Q: The target is the pyrroloquinoline quinone biosynthesis peptide chaperone PqqD from Actinomycetes.

Target sequence: MTRPVLRRGVRLTYDRTRKTHVLLFPEGVLVPNPTAAAVLDLCDGASTVDDIAASLRKRYTGVQVGEVRDVLKRLTERRVVEWT

Starting antibody Fv: VH: QITLKESGPTLVKPTQTLTLTCTVSGFSLKYSSINWIRQPPGKALEWLGVIDSSGKTDYNAAFMSRLTITKDNSKNQVVLTMNNMDPVDTATYYCARQEQLLQLKAFEYWGQGTLVTVSS VL: DIQMTQSPSSLSASVGDRVTITCKASQDIDDDLAWYQQKPGKAPKLLIYDASSRNTGVPDRFSGSGYGTDFTFTISSLQPEDIATYFCQQSNSYPWTFGQGTKLEIK

Predicted structure:
């Protein structure tokens, strides 16, 4: 299980009232910071952690695979992300 | 598993300095704020201050003249220092995590707390 | 500082009852309000954030509502394990402040 995807029932969408992207859950709403949003946008169930880090390096400097893994671990603990 | 644990002295004399350490496990301080909150016996919780993921601090004005919060990300530790303790500072002291990746404005994980008694 | 006033200070109810606790802020805090459960000798447990969002793993009998200054916390069908003190907390501006709490008992 190496490919992260949003948990079933979780969506990343733009909230015009907050003027930012939000995570919608059956139980509520969370507002990811720019780092979490960038990682979540790449959680398509078909990309590995290494693939996500490589994609992020196209737009950001200093992206470390270990840091991407840490972000995904915390998003998994919050039940935002699942793994395939 | 996410854990926070407060450690330090449980008895302090008036005027002494209190030093409490919050040791965290299962997450990185790089993406979390750590807050200190206390609860005097039988009373409401009081927010003392925060150190955010970048190391920036904010303190409750009522305590800021004698309060310092520092951290060491490599040791997974956040340290509270509170000078000039008084018996009214007797309370259970908690450290608590605020998730910054999801910009949570609440404390999702708390330590078990440590009772600090200030008396002669 | 923003003052948070809870009511009632205590209440007694039977298993299966609907329980409602209110929290009033001394100024507009948008939806920046959380509800916590605290059992004796334990740290608070987060139930509700942003006025109406349930924290992960919190049973759906717990709910919150409100915006501005008036907030409500509801337990739709009280269970024996819900005996605790419940606190609101504002996060609109520092210092973040807590209500005095509501002690909930089972008849």
């Amino acid at each position: 299980m190496t490919r992260p995807v949003l948990r079933r029932g979780v969506r990343l969408t733009y909230d015009r009232t907050r003027k930012t992207h939000v995570l919608l859950f059956p139980e509520g709403v969370l507002v990811p910071n720019p780092t979490a949003a960038a990682v979540l946008d790449l959680c398509d169930g078909a990309s590995t952690v290494d693939d996500i880090a490589a994609s992020l390096r196209k737009r950001y400097t200093g992206v470390q695979v270990g840091e991407v893994r840490d972000v995904l671990k915390r998003l998994t603990e919050r039940r935002v992300v699942e793994w395939t | 598993q996410i854990t926070l644990k407060e450690s330090g002295p449980t008895l302090v004399k008036p005027t002494q300095t209190l030093t409490l350490t919050c040791t965290v496990s299962g997450f990185s301080l790089k993406y979390s704020s750590i807050n200190w909150i206390r609860q005097p016996p039988g009373k409401a919780l009081e927010w003392l201050g925060v150190i955010d993921s970048s190391g920036k601090t904010d303190y409750n004005a009522a305590f800021m003249s004698r309060l310092t919060i520092t951290k060491d990300n490599s040791k997974n530790q956040v340290v509270l220092t509170m000078n000039n303790m008084d018996p009214v500072d007797t309370a259970t002291y908690y450290c608590a995590r605020q998730e910054q990746l999801l910009q949570l404005k609440a404390f999702e994980y708390w330590g078990q707390g440590t009772l600090v008694t200030v008396s002669s | 500082d923003i003052q948070m006033t809870q009511s009632p200070s205590s209440l007694s109810a039977s298993v299966g009852d609907r329980v409602t606790i209110t929290c009033k802020a001394s100024q507009d805090i948008d939806d920046d309000l959380a509800w916590y459960q605290q059992k004796p000798g334990k740290a608070p447990k987060l139930l509700i954030y942003d006025a109406s969002s349930r924290n992960t793993g919190v049973p759906d009998r717990f709910s919150g509502s409100g915006y501005g200054t008036d907030f409500t916390f509801t337990i739709s069908s009280l269970q024996p394990e819900d005996i605790a003190t419940y606190f609101c907390q504002q996060s609109n501006s520092y210092p973040w402040t807590f209500g005095q709490g509501t002690k909930l008992e089972i008849k």

A: All structures and binding changes here are computed predictions, not experimental observations.

Q: Numbering sequentially along each chain, what happens with heavy Ser28 to Asp together with light Ser53 to Leu?

A: Computed binding drops sharply. In the starting design, heavy Ser28 in CDR-H1 hydrogen-bonds through its backbone to target Arg74. Light Ser53 in CDR-L2 rests against target Gly28 and hydrogen-bonds to the backbone of target Val29. Leucine has no hydroxyl for such a bond, but the mutant cannot be placed reliably, and either mutation could be responsible. The starting design remains the current lead.

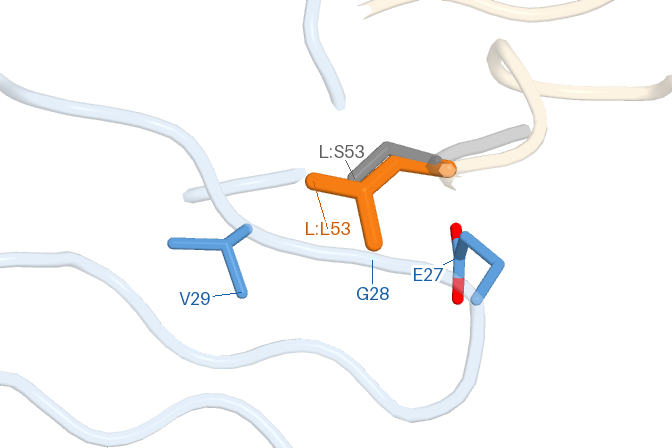
Light Ser53 to Leu is overlaid on the earlier pose near target Glu27, Gly28 and Val29, with the old side chain gray, the new one orange and target residues blue. The close-ups each come from a single predicted structure, whose polar contacts are dashed; the text goes by what most predictions agree on, which may be fewer bonds.

Q: What about heavy Gln103 to Phe, in CDR-H3?

A: The modelled interaction gets much weaker. The glutamine lies along target Val31, Pro32 and Asn33, hydrogen-bonding to the backbone of the first two. No dependable pose emerges with phenylalanine, plausibly because its bulky ring cannot replace those bonds.

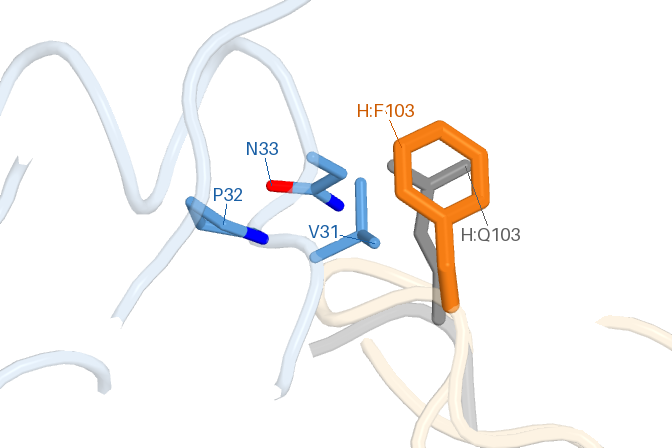
Heavy Gln103 to Phe is overlaid on the earlier pose beside target Val31, Pro32 and Asn33.

Q: And heavy Glu99 to Asp with light Ser53 to Glu?

A: That pair is predicted to diminish binding greatly. Heavy Glu99 in CDR-H3 only grazes target Arg74, whereas light Ser53 sits against the target backbone. A long, charged glutamate may fit poorly in the serine's place, though the mutant's pose is too uncertain to confirm this.

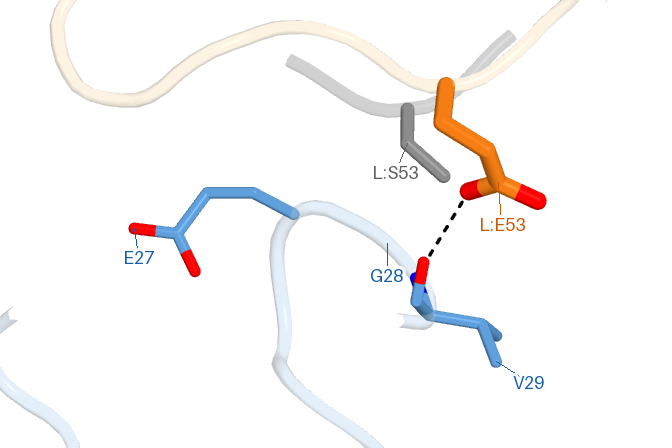
Light Ser53 to Glu is shown with target Glu27, Gly28 and Val29.

Q: How does heavy Lys30 to Arg fare alongside light Tyr49 to Glu?

A: Computed binding goes far down. Heavy Lys30 in CDR-H1 forms a salt bridge with target Glu67. Light Tyr49, a framework residue, touches target Val29 and Leu30 and hydrogen-bonds to the former's backbone. Arginine preserves the charge while glutamate discards an aromatic ring, so the light mutation is the likelier culprit, but there is no reliable pose to check.

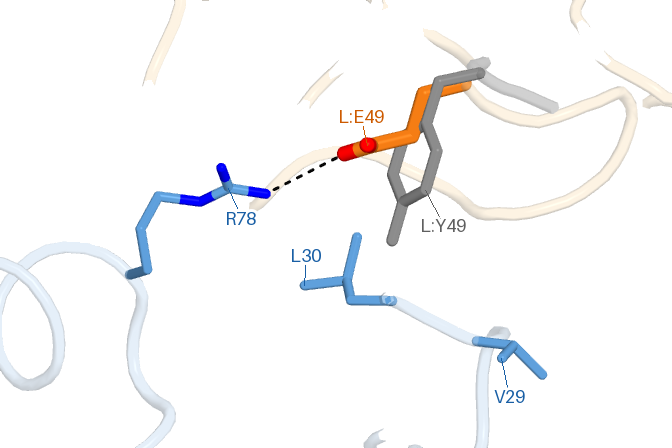
Light Tyr49 to Glu appears near target Val29, Leu30 and Arg78.

Q: What follows from heavy Glu108 to His and light Asn55 to Trp?

A: They are predicted to destabilize the complex severely. Both original residues hold target Arg78, heavy Glu108 by a salt bridge from CDR-H3 and light Asn55 by a hydrogen bond from CDR-L2. The new contacts are uncertain, but removing a negative charge and adding a large ring probably leaves that arginine poorly accommodated.

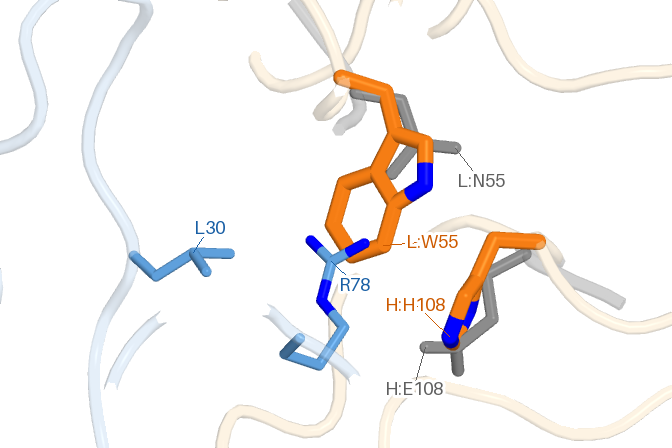
Light Asn55 to Trp and heavy Glu108 to His are overlaid on the earlier pose with target Leu30 and Arg78.

Q: What does heavy Gln100 to Asp do?

A: The modelled interaction gets stronger, and this mutant becomes the current lead. Either residue at this CDR-H3 position hydrogen-bonds through its backbone to target Asn33, while light Thr56 loses its bond to the backbone of target Arg78. The contacts do not explain the gain. Longer-range attraction to the target's arginines is one possibility.

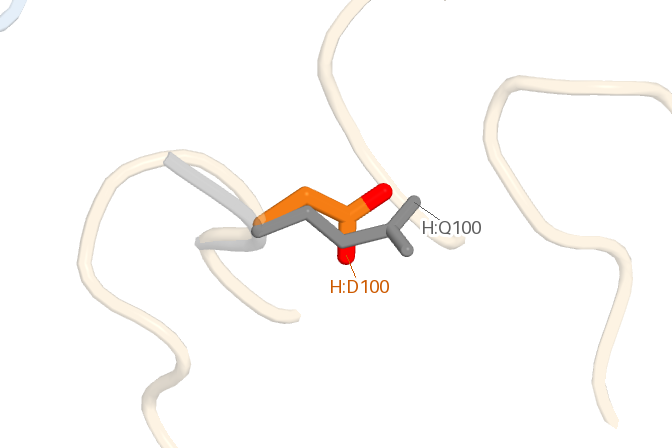
Heavy Gln100 to Asp is shown with no target residue close enough to draw.

Q: And heavy Leu102 to Asp, in the same loop?

A: Computed binding falls steeply. The leucine nestles among target Leu30, Pro32, Leu75 and Arg78. Aspartate yields no trustworthy pose. Even with an arginine nearby, putting a charge into this largely hydrophobic patch is probably costly.

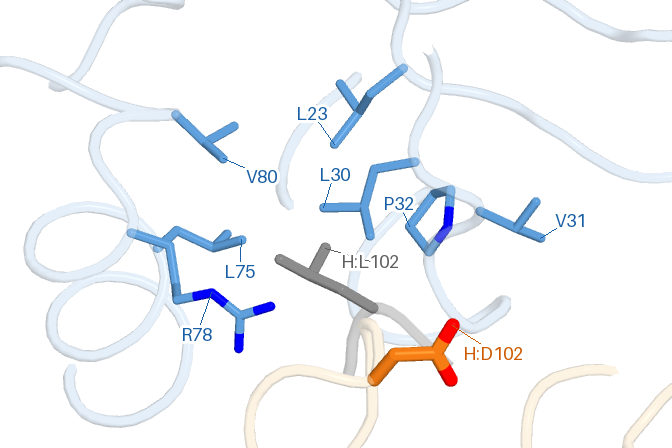
Heavy Leu102 to Asp is shown among target residues including Leu30, Pro32, Leu75 and Arg78.

Q: What about heavy Glu99 to Asp combined with heavy Glu108 to Asp?

A: Together they are predicted to boost binding, and both join the current lead. By now heavy Glu99 has a salt bridge with target Arg74, which aspartate keeps while also packing against that arginine. Heavy Asp108 retains the bridge to target Arg78 but loses the packing there, and light Thr56 regains its hydrogen bond.

The shorter acids may hold the arginines more snugly, even though both sit near the like charge of target Glu77, and heavy Arg97 now approaches target Arg78. Neither mutation can be credited alone. The result does suggest that light Ser53 to Glu was the trouble in the earlier pairing.

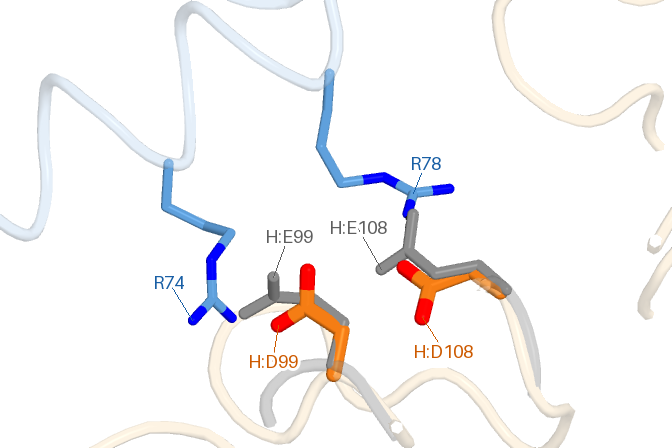
Heavy Glu99 to Asp and heavy Glu108 to Asp appear with target Arg74 and Arg78.

Q: What happens with heavy Asp100 to Gln, restoring the original residue?

A: Computed binding goes down, so aspartate stays. Both residues merely brush target Asn33 here. Aspartate is thus preferred in two backgrounds without a distinguishing contact, which would fit an electrostatic effect or an influence on loop shape.

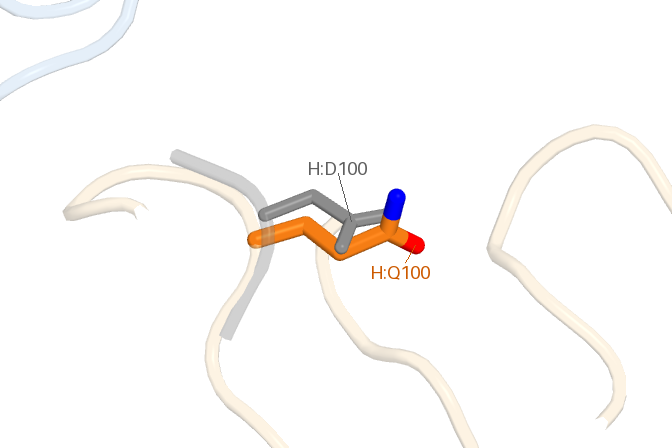
Heavy Asp100 to Gln is shown without any target residue in drawing range.

Q: How about light Asn55 to Asp?

A: Predicted binding is essentially unchanged, and the current lead stands. The hydrogen bond to target Arg78 becomes a salt bridge. Light Arg54 gains packing against target Glu27, while heavy Gln103 loses it against target Val31. A new salt bridge need not pay off, perhaps because charged groups must shed water to pair.

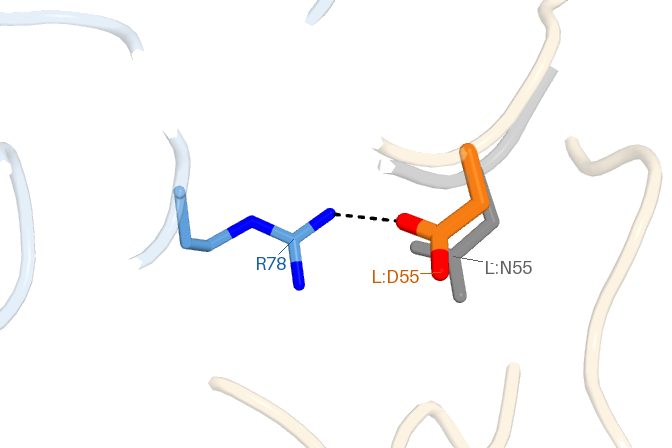
Light Asn55 to Asp is shown beside target Arg78.

Q: And light Tyr49 to Trp with light Thr56 to Asp?

A: The modelled interaction gets weaker, so neither is kept. Tryptophan still touches target Leu30 but lacks the tyrosine's hydrogen bond to target Val29. Light Asp56 trades the bond to the backbone of target Arg78 for a salt bridge with target Arg79, and lies near the negative target Glu27. The heavy chain also loses some packing on target Arg74 and Thr35, while gaining some on target Asp70. Lost hydrogen bonds and repulsion may outweigh the new bridge.

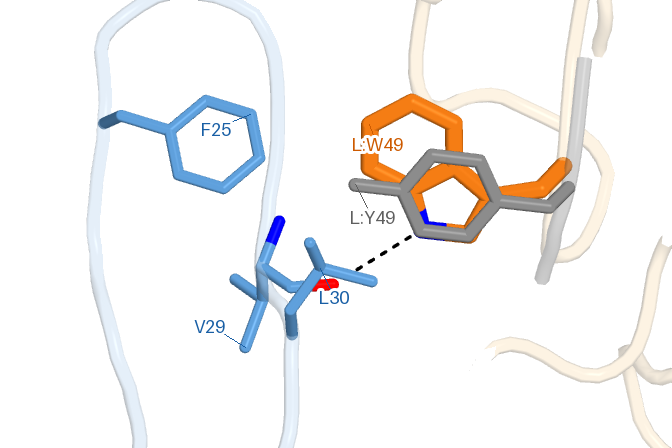
Light Tyr49 to Trp appears with target Phe25, Val29 and Leu30.

Q: What does light Ser52 to Arg do?

A: Computed binding stays about level, and serine remains. Either residue at this CDR-L2 position only skims target Glu27, so the added charge apparently finds no firm partner.

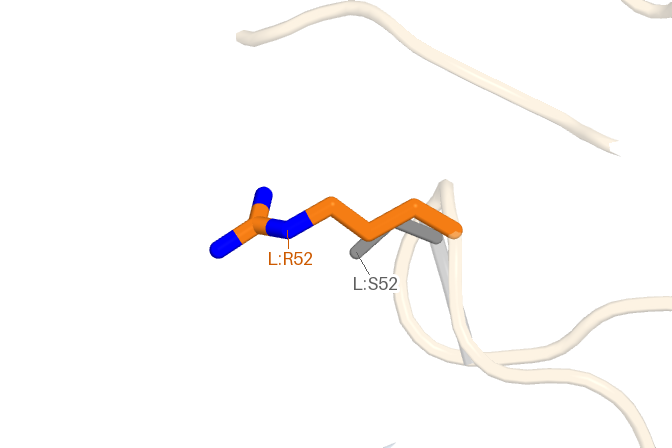
Light Ser52 to Arg is shown with no target residue near enough to include.

Q: What about heavy Ser53 to Asp with light Asn55 to Glu?

A: This pair is predicted to stabilize the complex, and the mutant becomes the current lead. Heavy position 53, in CDR-H2, has no consistent target contact before or after. Light Glu55 replaces the hydrogen bond to target Arg78 with a salt bridge. Heavy Asp108 is no longer close to target Glu77, and light Arg54 packs against target Glu27. In exchange, light Tyr49 loses its hydrogen bond and heavy Gln103 its packing on target Val31.

Aspartate at light position 55 also made the bridge, without predicted benefit. Glutamate's longer reach may therefore matter, or the heavy mutation may contribute indirectly.

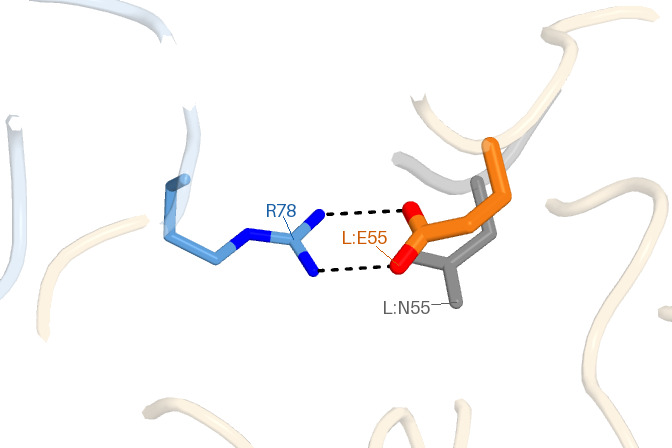
Light Asn55 to Glu is shown next to target Arg78.

Q: How does heavy Leu101 to Glu fare with light Ser53 to Leu?

A: The modelled interaction gets far weaker. Heavy Leu101 in CDR-H3 fits against target Thr35, Ala36, Val71 and Arg74. Glutamate keeps the backbone hydrogen bond with target Asn33 and adds a salt bridge to target Arg74, but of that packing only the arginine contact survives. Heavy Ile2, Ser28 and Tyr31 lose contacts too. Light Leu53 touches more of the target but gives up the bond to target Val29. Lost hydrophobic packing is a likely cause, although both mutations may contribute.

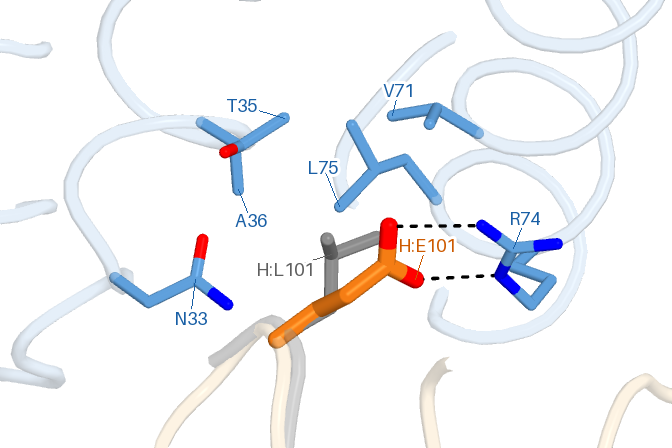
Heavy Leu101 to Glu appears among target Asn33, Thr35, Ala36, Val71, Arg74 and Leu75.

Q: And heavy Gln103 to Asn with light Ser53 to Asn?

A: They are predicted to diminish binding, leaving the current lead in place. Light Asn53 preserves the serine's contacts. Heavy Asn103 still bonds to the backbone of target Val31, but loses the bond to target Pro32 and the packing on target Pro32 and Asn33. The shorter amide probably lacks the necessary reach.

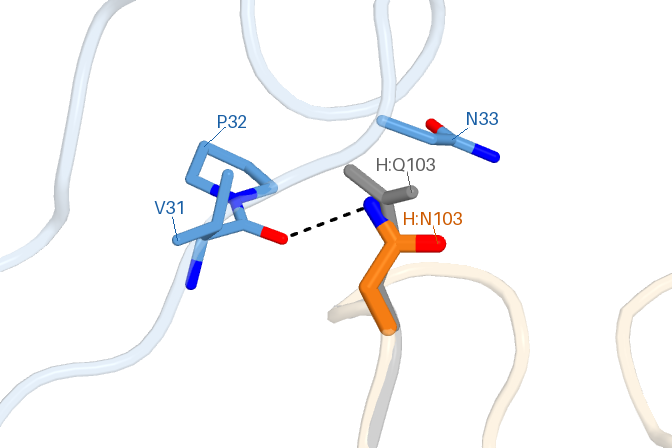
Heavy Gln103 to Asn is shown with target Val31, Pro32 and Asn33.

Q: Which design comes out best overall?

A: It is the mutant carrying heavy Ser53 to Asp, Glu99 to Asp, Gln100 to Asp and Glu108 to Asp, plus light Asn55 to Glu. Its computed binding is far stronger than the starting design's, and its interface is predicted with confidence.

Final sequence: VH: QITLKESGPTLVKPTQTLTLTCTVSGFSLKYSSINWIRQPPGKALEWLGVIDDSGKTDYNAAFMSRLTITKDNSKNQVVLTMNNMDPVDTATYYCARQDDLLQLKAFDYWGQGTLVTVSS VL: DIQMTQSPSSLSASVGDRVTITCKASQDIDDDLAWYQQKPGKAPKLLIYDASSRETGVPDRFSGSGYGTDFTFTISSLQPEDIATYFCQQSNSYPWTFGQGTKLEIK

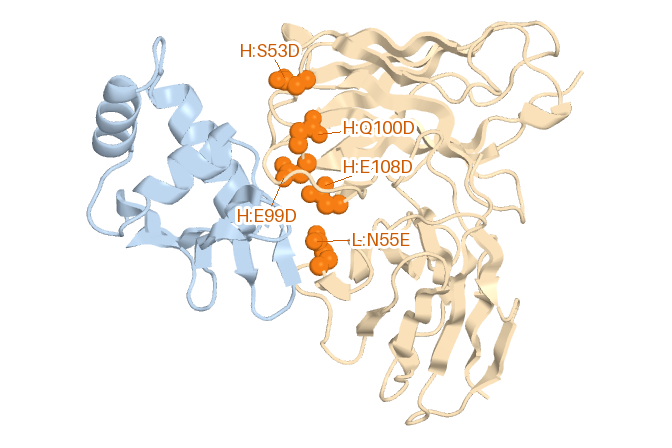
The whole final complex shows the target in pale blue and the antibody in pale orange, with side chains that differ from the start as orange spheres.

Q: What does this target want from a binder?

A: The predictions favor a hydrophobic center at heavy Leu101 and Leu102, with heavy Gln103 supplying an amide long enough to bond to the backbone of target Val31 and Pro32. Around it they favor acids of suitable length: heavy Asp99 for target Arg74, and heavy Asp108 and light Glu55 for target Arg78. Heavy Asp100 is preferred despite little contact, while the role of heavy Asp53 is unresolved. Light Tyr49 and Ser53 appear worth keeping against the target strand from Gly28 to Leu30, though they change only in paired mutations.

The predictions argue against charging either central leucine, giving heavy position 103 an aromatic or shorter side chain, or replacing the partners of target Arg78 with rings. They favor added negative charge only where the central hydrophobic packing survives.